Nanobody variants against the phosphocarrier protein HPr

The target was HPr, the phosphocarrier protein of the phosphotransferase system, from Bacillota. All structures and binding outcomes described here were computed, not measured.

Target sequence: MVAKKVMLNNREGLHVRPAGLFSNEMQKFLSDVWVCHKEAAVSGKSIMNLIAAGIQCGDEVEIRCSGPDEEEALSRAVELIESGLGEAGGGRV

Starting nanobody (VHH): QLQLVESGGGLVQAGGSMRLSCAASRNIADPYAGWHRQAPGKQRELVAKIRGGETYYADSVKGRFTISRDNTKNTVYLQMNSLKVEDTAVYYCAAYEPESASSYWGQGTQVTVSS

Modelled complex:
Amino acid sequence: MVAKKVMLNNREGLHVRPAGLFSNEMQKFLSDVWVCHKEAAVSGKSIMNLIAAGIQCGDEVEIRCSGPDEEEALSRAVELIESGLGEAGGGRV
Amino acid sequence: QLQLVESGGGLVQAGGSMRLSCAASRNIADPYAGWHRQAPGKQRELVAKIRGGETYYADSVKGRFTISRDNTKNTVYLQMNSLKVEDTAVYYCAAYEPESASSYWGQGTQVTVSS
């Protein structure tokens, strides 16, 4: 298992569009992907679970990956979040 | 201790077909199983995965590749049809047991598609 903390910077949080992009990209990995926020861990491959997690702009989450391609999955997950999950300007100015 | 052994690779002409096999040394209850590939100078990518009859395919292979599993032989197959030169890579079998958090890789088998 590998893990890394990363900040979500999407102005409207992890809503349907960024959650959908994240979950679809994580389907490209055999490993389990967990998004941990506060006391909850939700599957990074489930758009419904991601939305229900209530992750807001400025929240720090821990991404945990476990499986054969766990390092590749973690690297991609962190890259997606830092790049703004497909939203214009990447959540950075 | 689990071992995965790939077989079936080799040289094939574009448009041809090939079947890869991945035999496990023991039975695994409810595993994720899949095939990854790595072309020279590129990152390893998942090609297909299967668990309990549910399948996933990379967009680049949809409609051409089929993953299947024979539980009686502890073997996972990748049927590759309409092969393209771009499919040239080392193909790796992988398995994951979620309950034990255990991961396994095969040694890889070379697939070369010539024009």

With each chain numbered sequentially, the starting design sat mainly against two stretches of the target, Gln27 to Asp32 and Ser66 to Asp69. On the first, the binder's Tyr32, His36 and Lys49 gathered around target Leu30, while its Tyr56 lay against Gln27 and Lys28 and its Leu46 against Lys28 and Phe29. Binder Lys49 also hydrogen-bonded to target Gln27 and the Phe29 backbone, close to the like charge of target Lys45.

On the second stretch, the binder's Ala94, Tyr96, Ser103 and Trp105 surrounded target Pro68, and its His36 hydrogen-bonded to Asp69. Further along, binder Arg44 formed a salt bridge with target Glu72. Each variant was compared with the reference, meaning the best design up to that point.

1. The thing to know about A101L is that it strengthened the predicted interaction with the target. In CDR3, alanine had only grazed target Ser66, and leucine did the same. The new contact appeared elsewhere, with binder Tyr32 settling against target Asp32, so the larger side chain may have acted indirectly by adjusting the binder's loops. The replacement was carried forward.

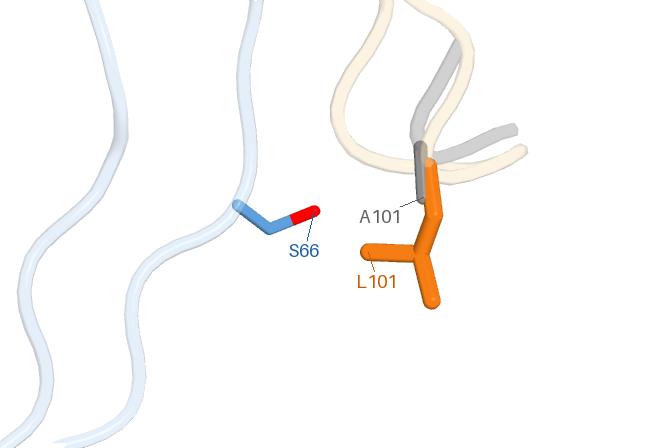
A101L beside target Ser66, with the old side chain in gray, the new one in orange and the target in blue. In every panel, a dashed line is a polar contact in that particular model; the description keeps to bonds found in a majority of the models.

2. Set against the new reference, Y96L underperformed by a wide margin in the prediction. Tyr96 in CDR3 had rested against target Asp32, Ser66, Gly67 and Pro68, hydrogen-bonding to the side chain and backbone of Ser66. The leucine variant could not be placed reliably on the target. A likely reason is that leucine offers neither a broad ring nor a polar tip. Tyrosine stayed.

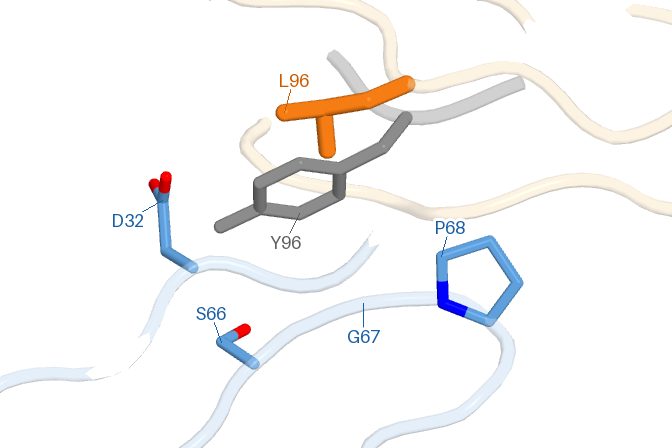
Y96L overlaid on the reference pose, with target Asp32, Ser66, Gly67 and Pro68.

3. The Y96R replacement severely compromised predicted affinity. Arginine might seem a natural partner for the nearby target Asp32, but no dependable binding pose emerged. Its flexible, charged chain was presumably a poor substitute for a ring lying along target Gly67 and Pro68, and the variant was dropped.

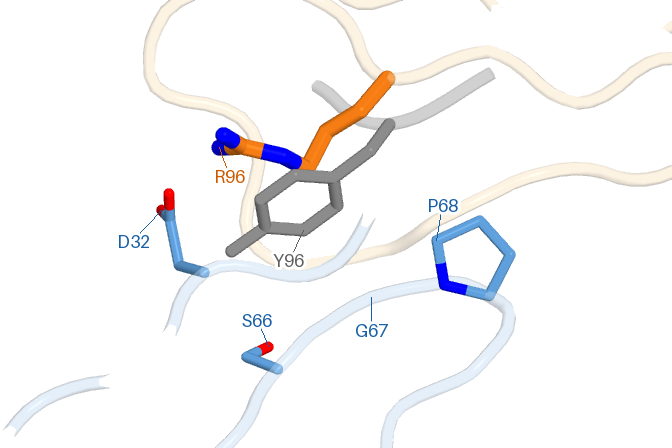
Y96R superimposed on the reference pose near target Asp32 and Ser66 to Pro68.

4. Y56L greatly weakened the modelled interaction. Tyr56 in CDR2 had lain against the target's helical residues Gln27 and Lys28, and with leucine the binder's placement became uncertain. An aromatic face can cover the long carbon stems of glutamine and lysine, which a smaller, branched side chain probably did less well. The reference was unchanged.

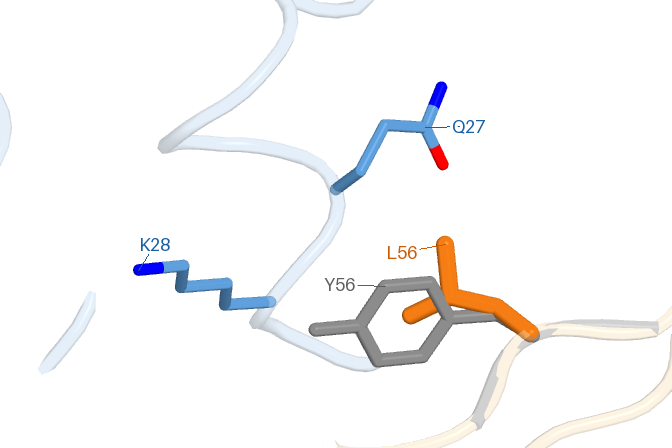
Y56L laid onto the reference pose beside target Gln27 and Lys28.

5. In the computed comparison, S103N fell far short of the reference. Ser103 in CDR3 had fitted against target Gly67 and Pro68 and hydrogen-bonded to the Gly67 backbone. Asparagine can also form hydrogen bonds, yet the variant had no convincing pose, which suggested that serine's short reach mattered alongside its polarity. Serine was retained.

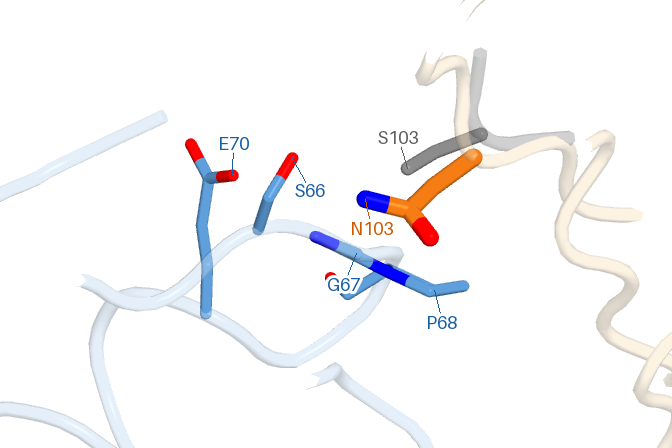
S103N overlaid on the reference pose, with target Ser66, Gly67, Pro68 and Glu70.

6. The A33L replacement boosted predicted affinity. This CDR1 position made only glancing contact with target Leu30, both before and after. Meanwhile, binder Tyr96 lost its hydrogen bond to the backbone of target Ser66, though it kept the bond to the side chain. These contacts did not explain the gain. Leu33 joined Leu101 in the reference.

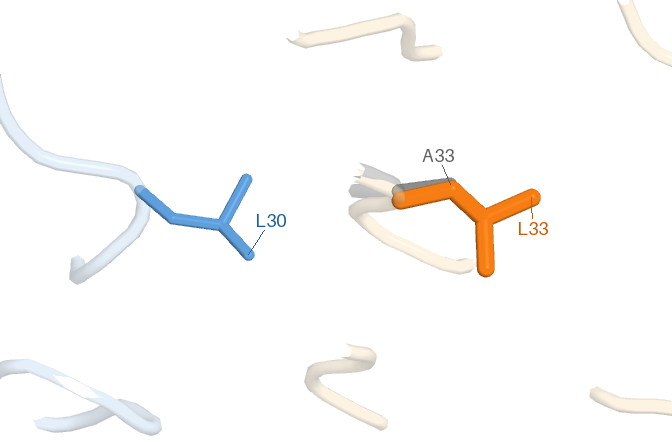
A33L shown with target Leu30.

7. Y32N weakened the predicted interaction. In the reference, Tyr32 of CDR1 leaned on target Leu30 and Asp32 and hydrogen-bonded to the latter. Asparagine kept that bond and the Leu30 contact and added a bond to the Leu30 backbone, while binder Arg51 gained a salt bridge with target Asp32. However, the packing against Asp32 disappeared, as did the bond from binder Tyr96 to target Ser66. The new polar contacts apparently did not repay those losses, and tyrosine stayed.

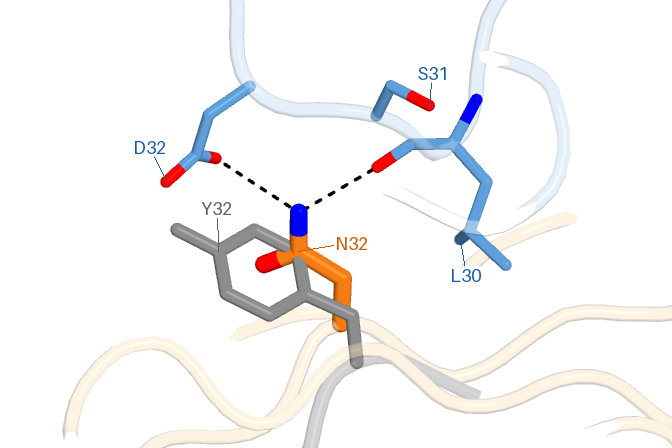
Y32N shown with target Leu30, Ser31 and Asp32.

8. Against the reference, Y96D ranked far lower in predicted binding. Tyrosine had spanned target Asp32 and Ser66 to Pro68, whereas the aspartate variant gave no trustworthy pose. Besides removing the ring, this replacement would bring a negative charge near target Asp32, so repulsion may have added to the cost. It was not kept.

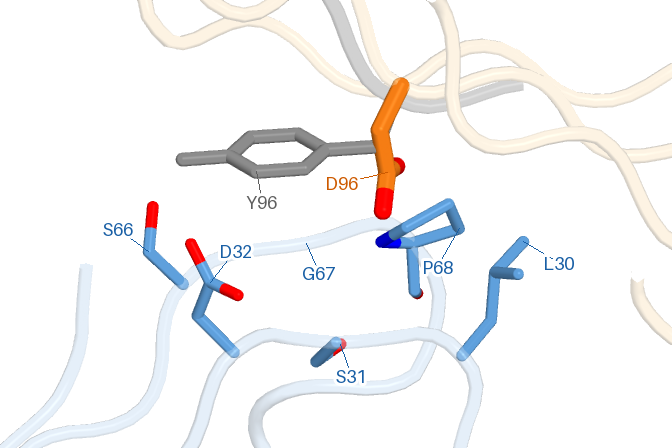
Y96D laid onto the reference pose among target Leu30 to Asp32 and Ser66 to Pro68.

9. The Y96H replacement sharply reduced computed affinity. Histidine still lay against target Ser66, Gly67 and Pro68, but it lost the contact with Asp32 and hydrogen-bonded to the backbone of Ser66 instead of its side chain. A ring alone therefore seemed insufficient without tyrosine's length and hydroxyl group. The reference stood.

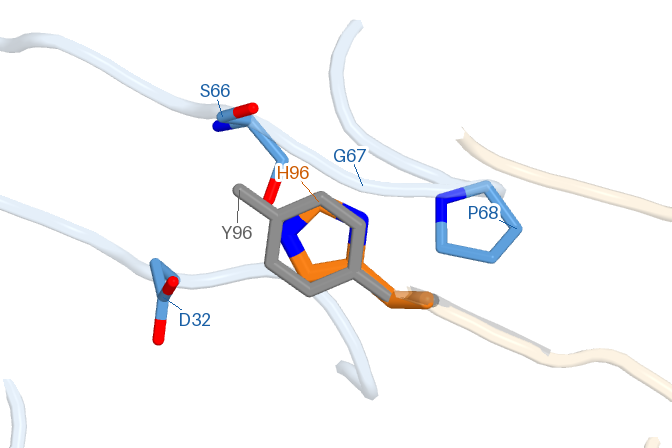
Y96H shown with target Asp32, Ser66, Gly67 and Pro68.

10. The main point about Y32V is that it made the predicted interaction much weaker. Valine preserved the contact with target Leu30 but gave up both the packing and the hydrogen bond with target Asp32. Binder Leu46 also gained contact with Leu30 as binder Lys49 lost it. Valine, which was rejected, fared worse than asparagine had, consistent with a need for a polar group that reaches Asp32.

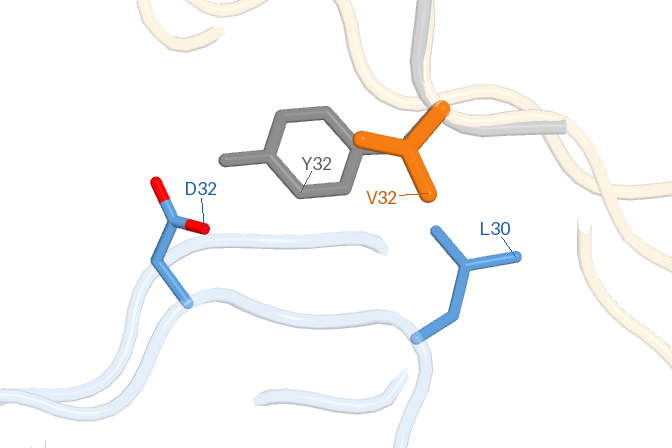
Y32V shown with target Leu30 and Asp32.

11. Compared with the reference, G34E was predicted to bind far less well. Gly34 in CDR1 had just brushed target Leu30, and with glutamate the complex could not be modelled with confidence. Glycine has no side chain to accommodate, so crowding was a plausible cause, as was an added negative charge near target Asp69. Glycine remained.

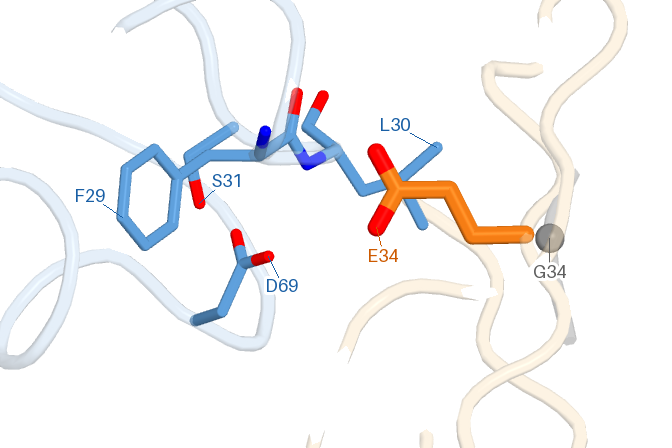
G34E superimposed on the reference pose, with target Phe29, Leu30, Ser31 and Asp69.

12. The L101H replacement compromised predicted affinity. Histidine, like leucine and alanine before it, only skimmed target Ser66, so direct contacts offered no explanation. Leucine's nonpolar bulk may have suited the CDR3 loop itself, and it was retained.

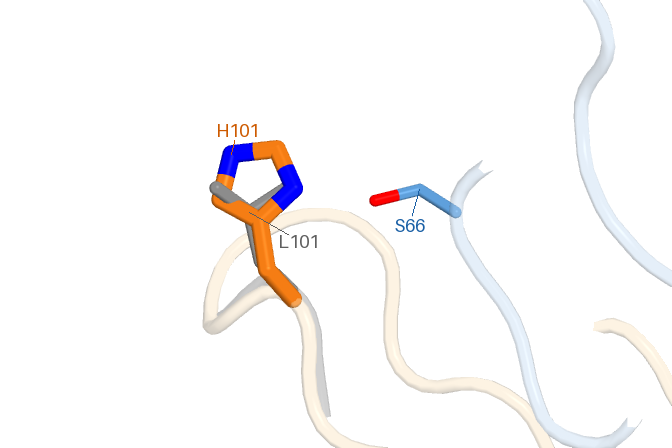
L101H shown with target Ser66.

13. Y96L, now made in the design carrying Leu33, again greatly weakened the modelled interaction. Where tyrosine had covered target Asp32 and Ser66 to Pro68 and hydrogen-bonded to Ser66, leucine left the pose unresolved. The change in CDR1 had evidently not eased the dependence on binder Tyr96, which stayed.

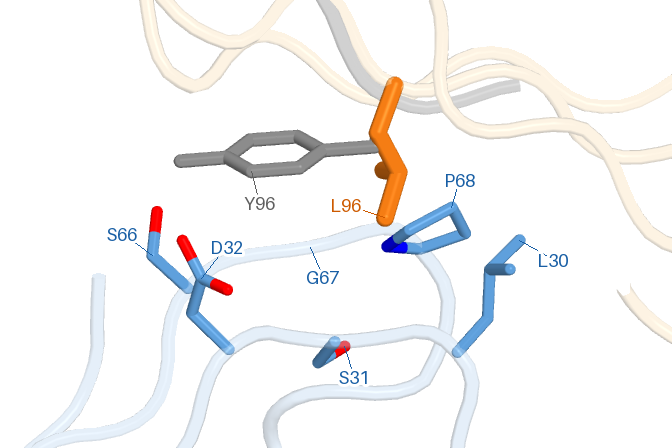
Y96L overlaid on the reference pose among target Leu30 to Asp32 and Ser66 to Pro68.

14. In the prediction, L33M underperformed the reference. Both side chains made only marginal contact with target Leu30, leaving the difference unexplained at the interface. Branched leucine may have supported CDR1 better than either flexible methionine or small alanine. Leucine was kept.

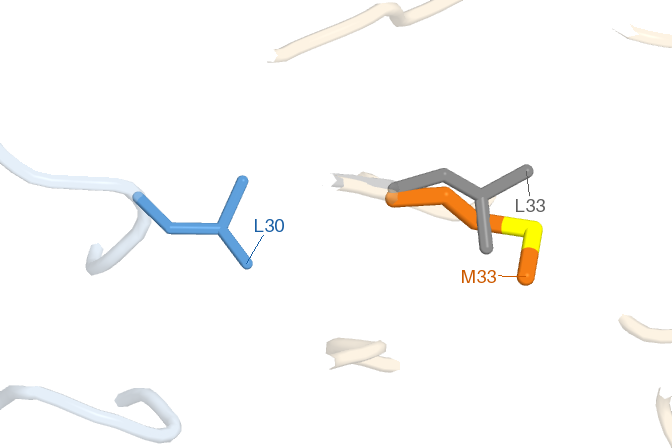
L33M shown with target Leu30.

15. The S103W replacement cut predicted affinity steeply. Serine had nestled against target Gly67 and Pro68, bonded to the Gly67 backbone, but the tryptophan variant found no reliable fit and was discarded. Together with the asparagine result, this suggested that the site had little room for a larger side chain.

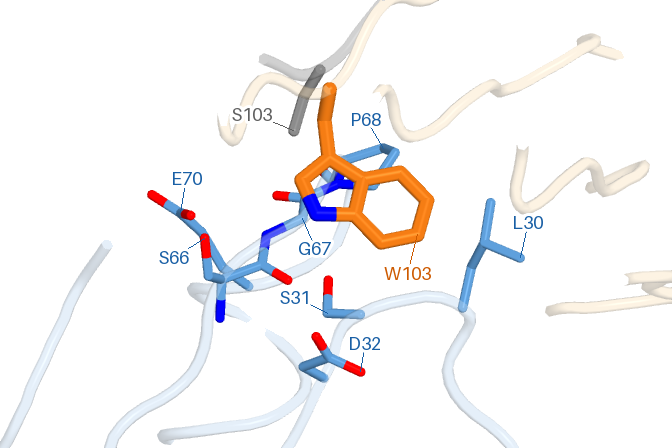
S103W laid onto the reference pose, with target Leu30 to Asp32, Ser66 to Pro68 and Glu70.

16. Y104R weakened the computed interaction. Tyr104 in CDR3 had lightly touched target Pro68, while arginine made no consistent contact with the target. Its neighbour, binder Ser103, also lost the hydrogen bond to the backbone of target Gly67. Tyrosine may therefore have helped hold that serine in position, and it remained in the reference.

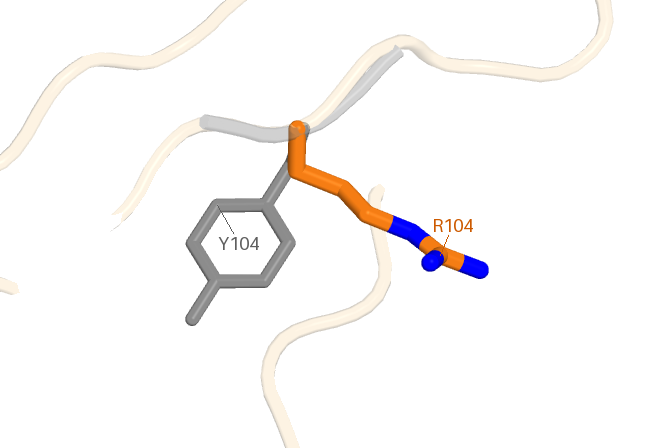
Y104R in close-up, with no target residue near enough to be drawn.

17. Set against the reference, Y56W outperformed it in predicted binding. Tryptophan lay against target Gln27 and Lys28 as tyrosine had, and binder Leu46 extended its contacts to target Leu30. Given the result with leucine at position 56, a reasonable inference was that this helical patch favored a broad aromatic face. The replacement was carried forward.

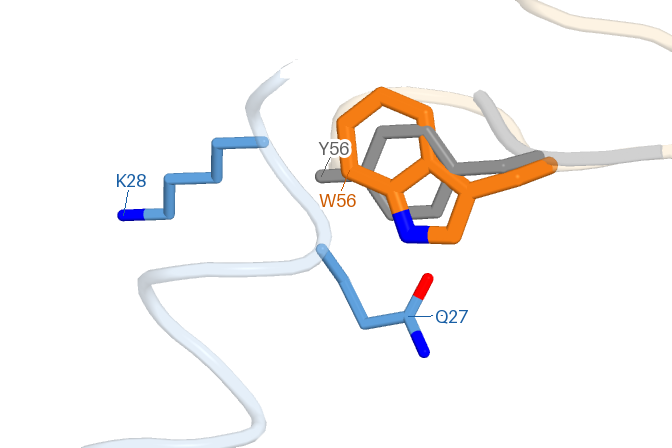
Y56W shown with target Gln27 and Lys28.

The best design overall combined A33L, Y56W and A101L. It ranked far above the start in predicted binding, and its interface was modelled with confidence.

Final sequence: QLQLVESGGGLVQAGGSMRLSCAASRNIADPYLGWHRQAPGKQRELVAKIRGGETWYADSVKGRFTISRDNTKNTVYLQMNSLKVEDTAVYYCAAYEPESLSSYWGQGTQVTVSS

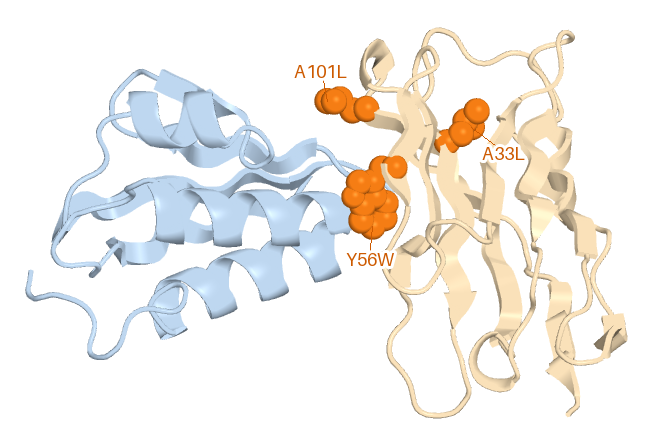
The whole final complex, with the target in pale blue, the binder in pale orange and the side chains from A33L, Y56W and A101L as orange spheres.

The predictions favored a binder that enclosed both Leu30 and Pro68 of the target. Around Pro68, they called for tyrosine at binder position 96, reaching target Asp32 and Ser66, and a small hydrogen-bonding serine at 103. Around Leu30, they preferred tyrosine at binder position 32, for both packing and a polar contact, and a large aromatic residue at 56, with tryptophan the best of those tried. Binder His36, Leu46, Lys49, Ala94 and Trp105 completed the interface but were never varied.

At the edges, the predictions favored leucine at binder positions 33 and 101 and tyrosine at 104, although these hardly met the target. The changes to avoid, on this computed evidence, were replacing binder Tyr96 or Tyr32, removing the ring at 56, enlarging Ser103, and putting glutamate in place of Gly34.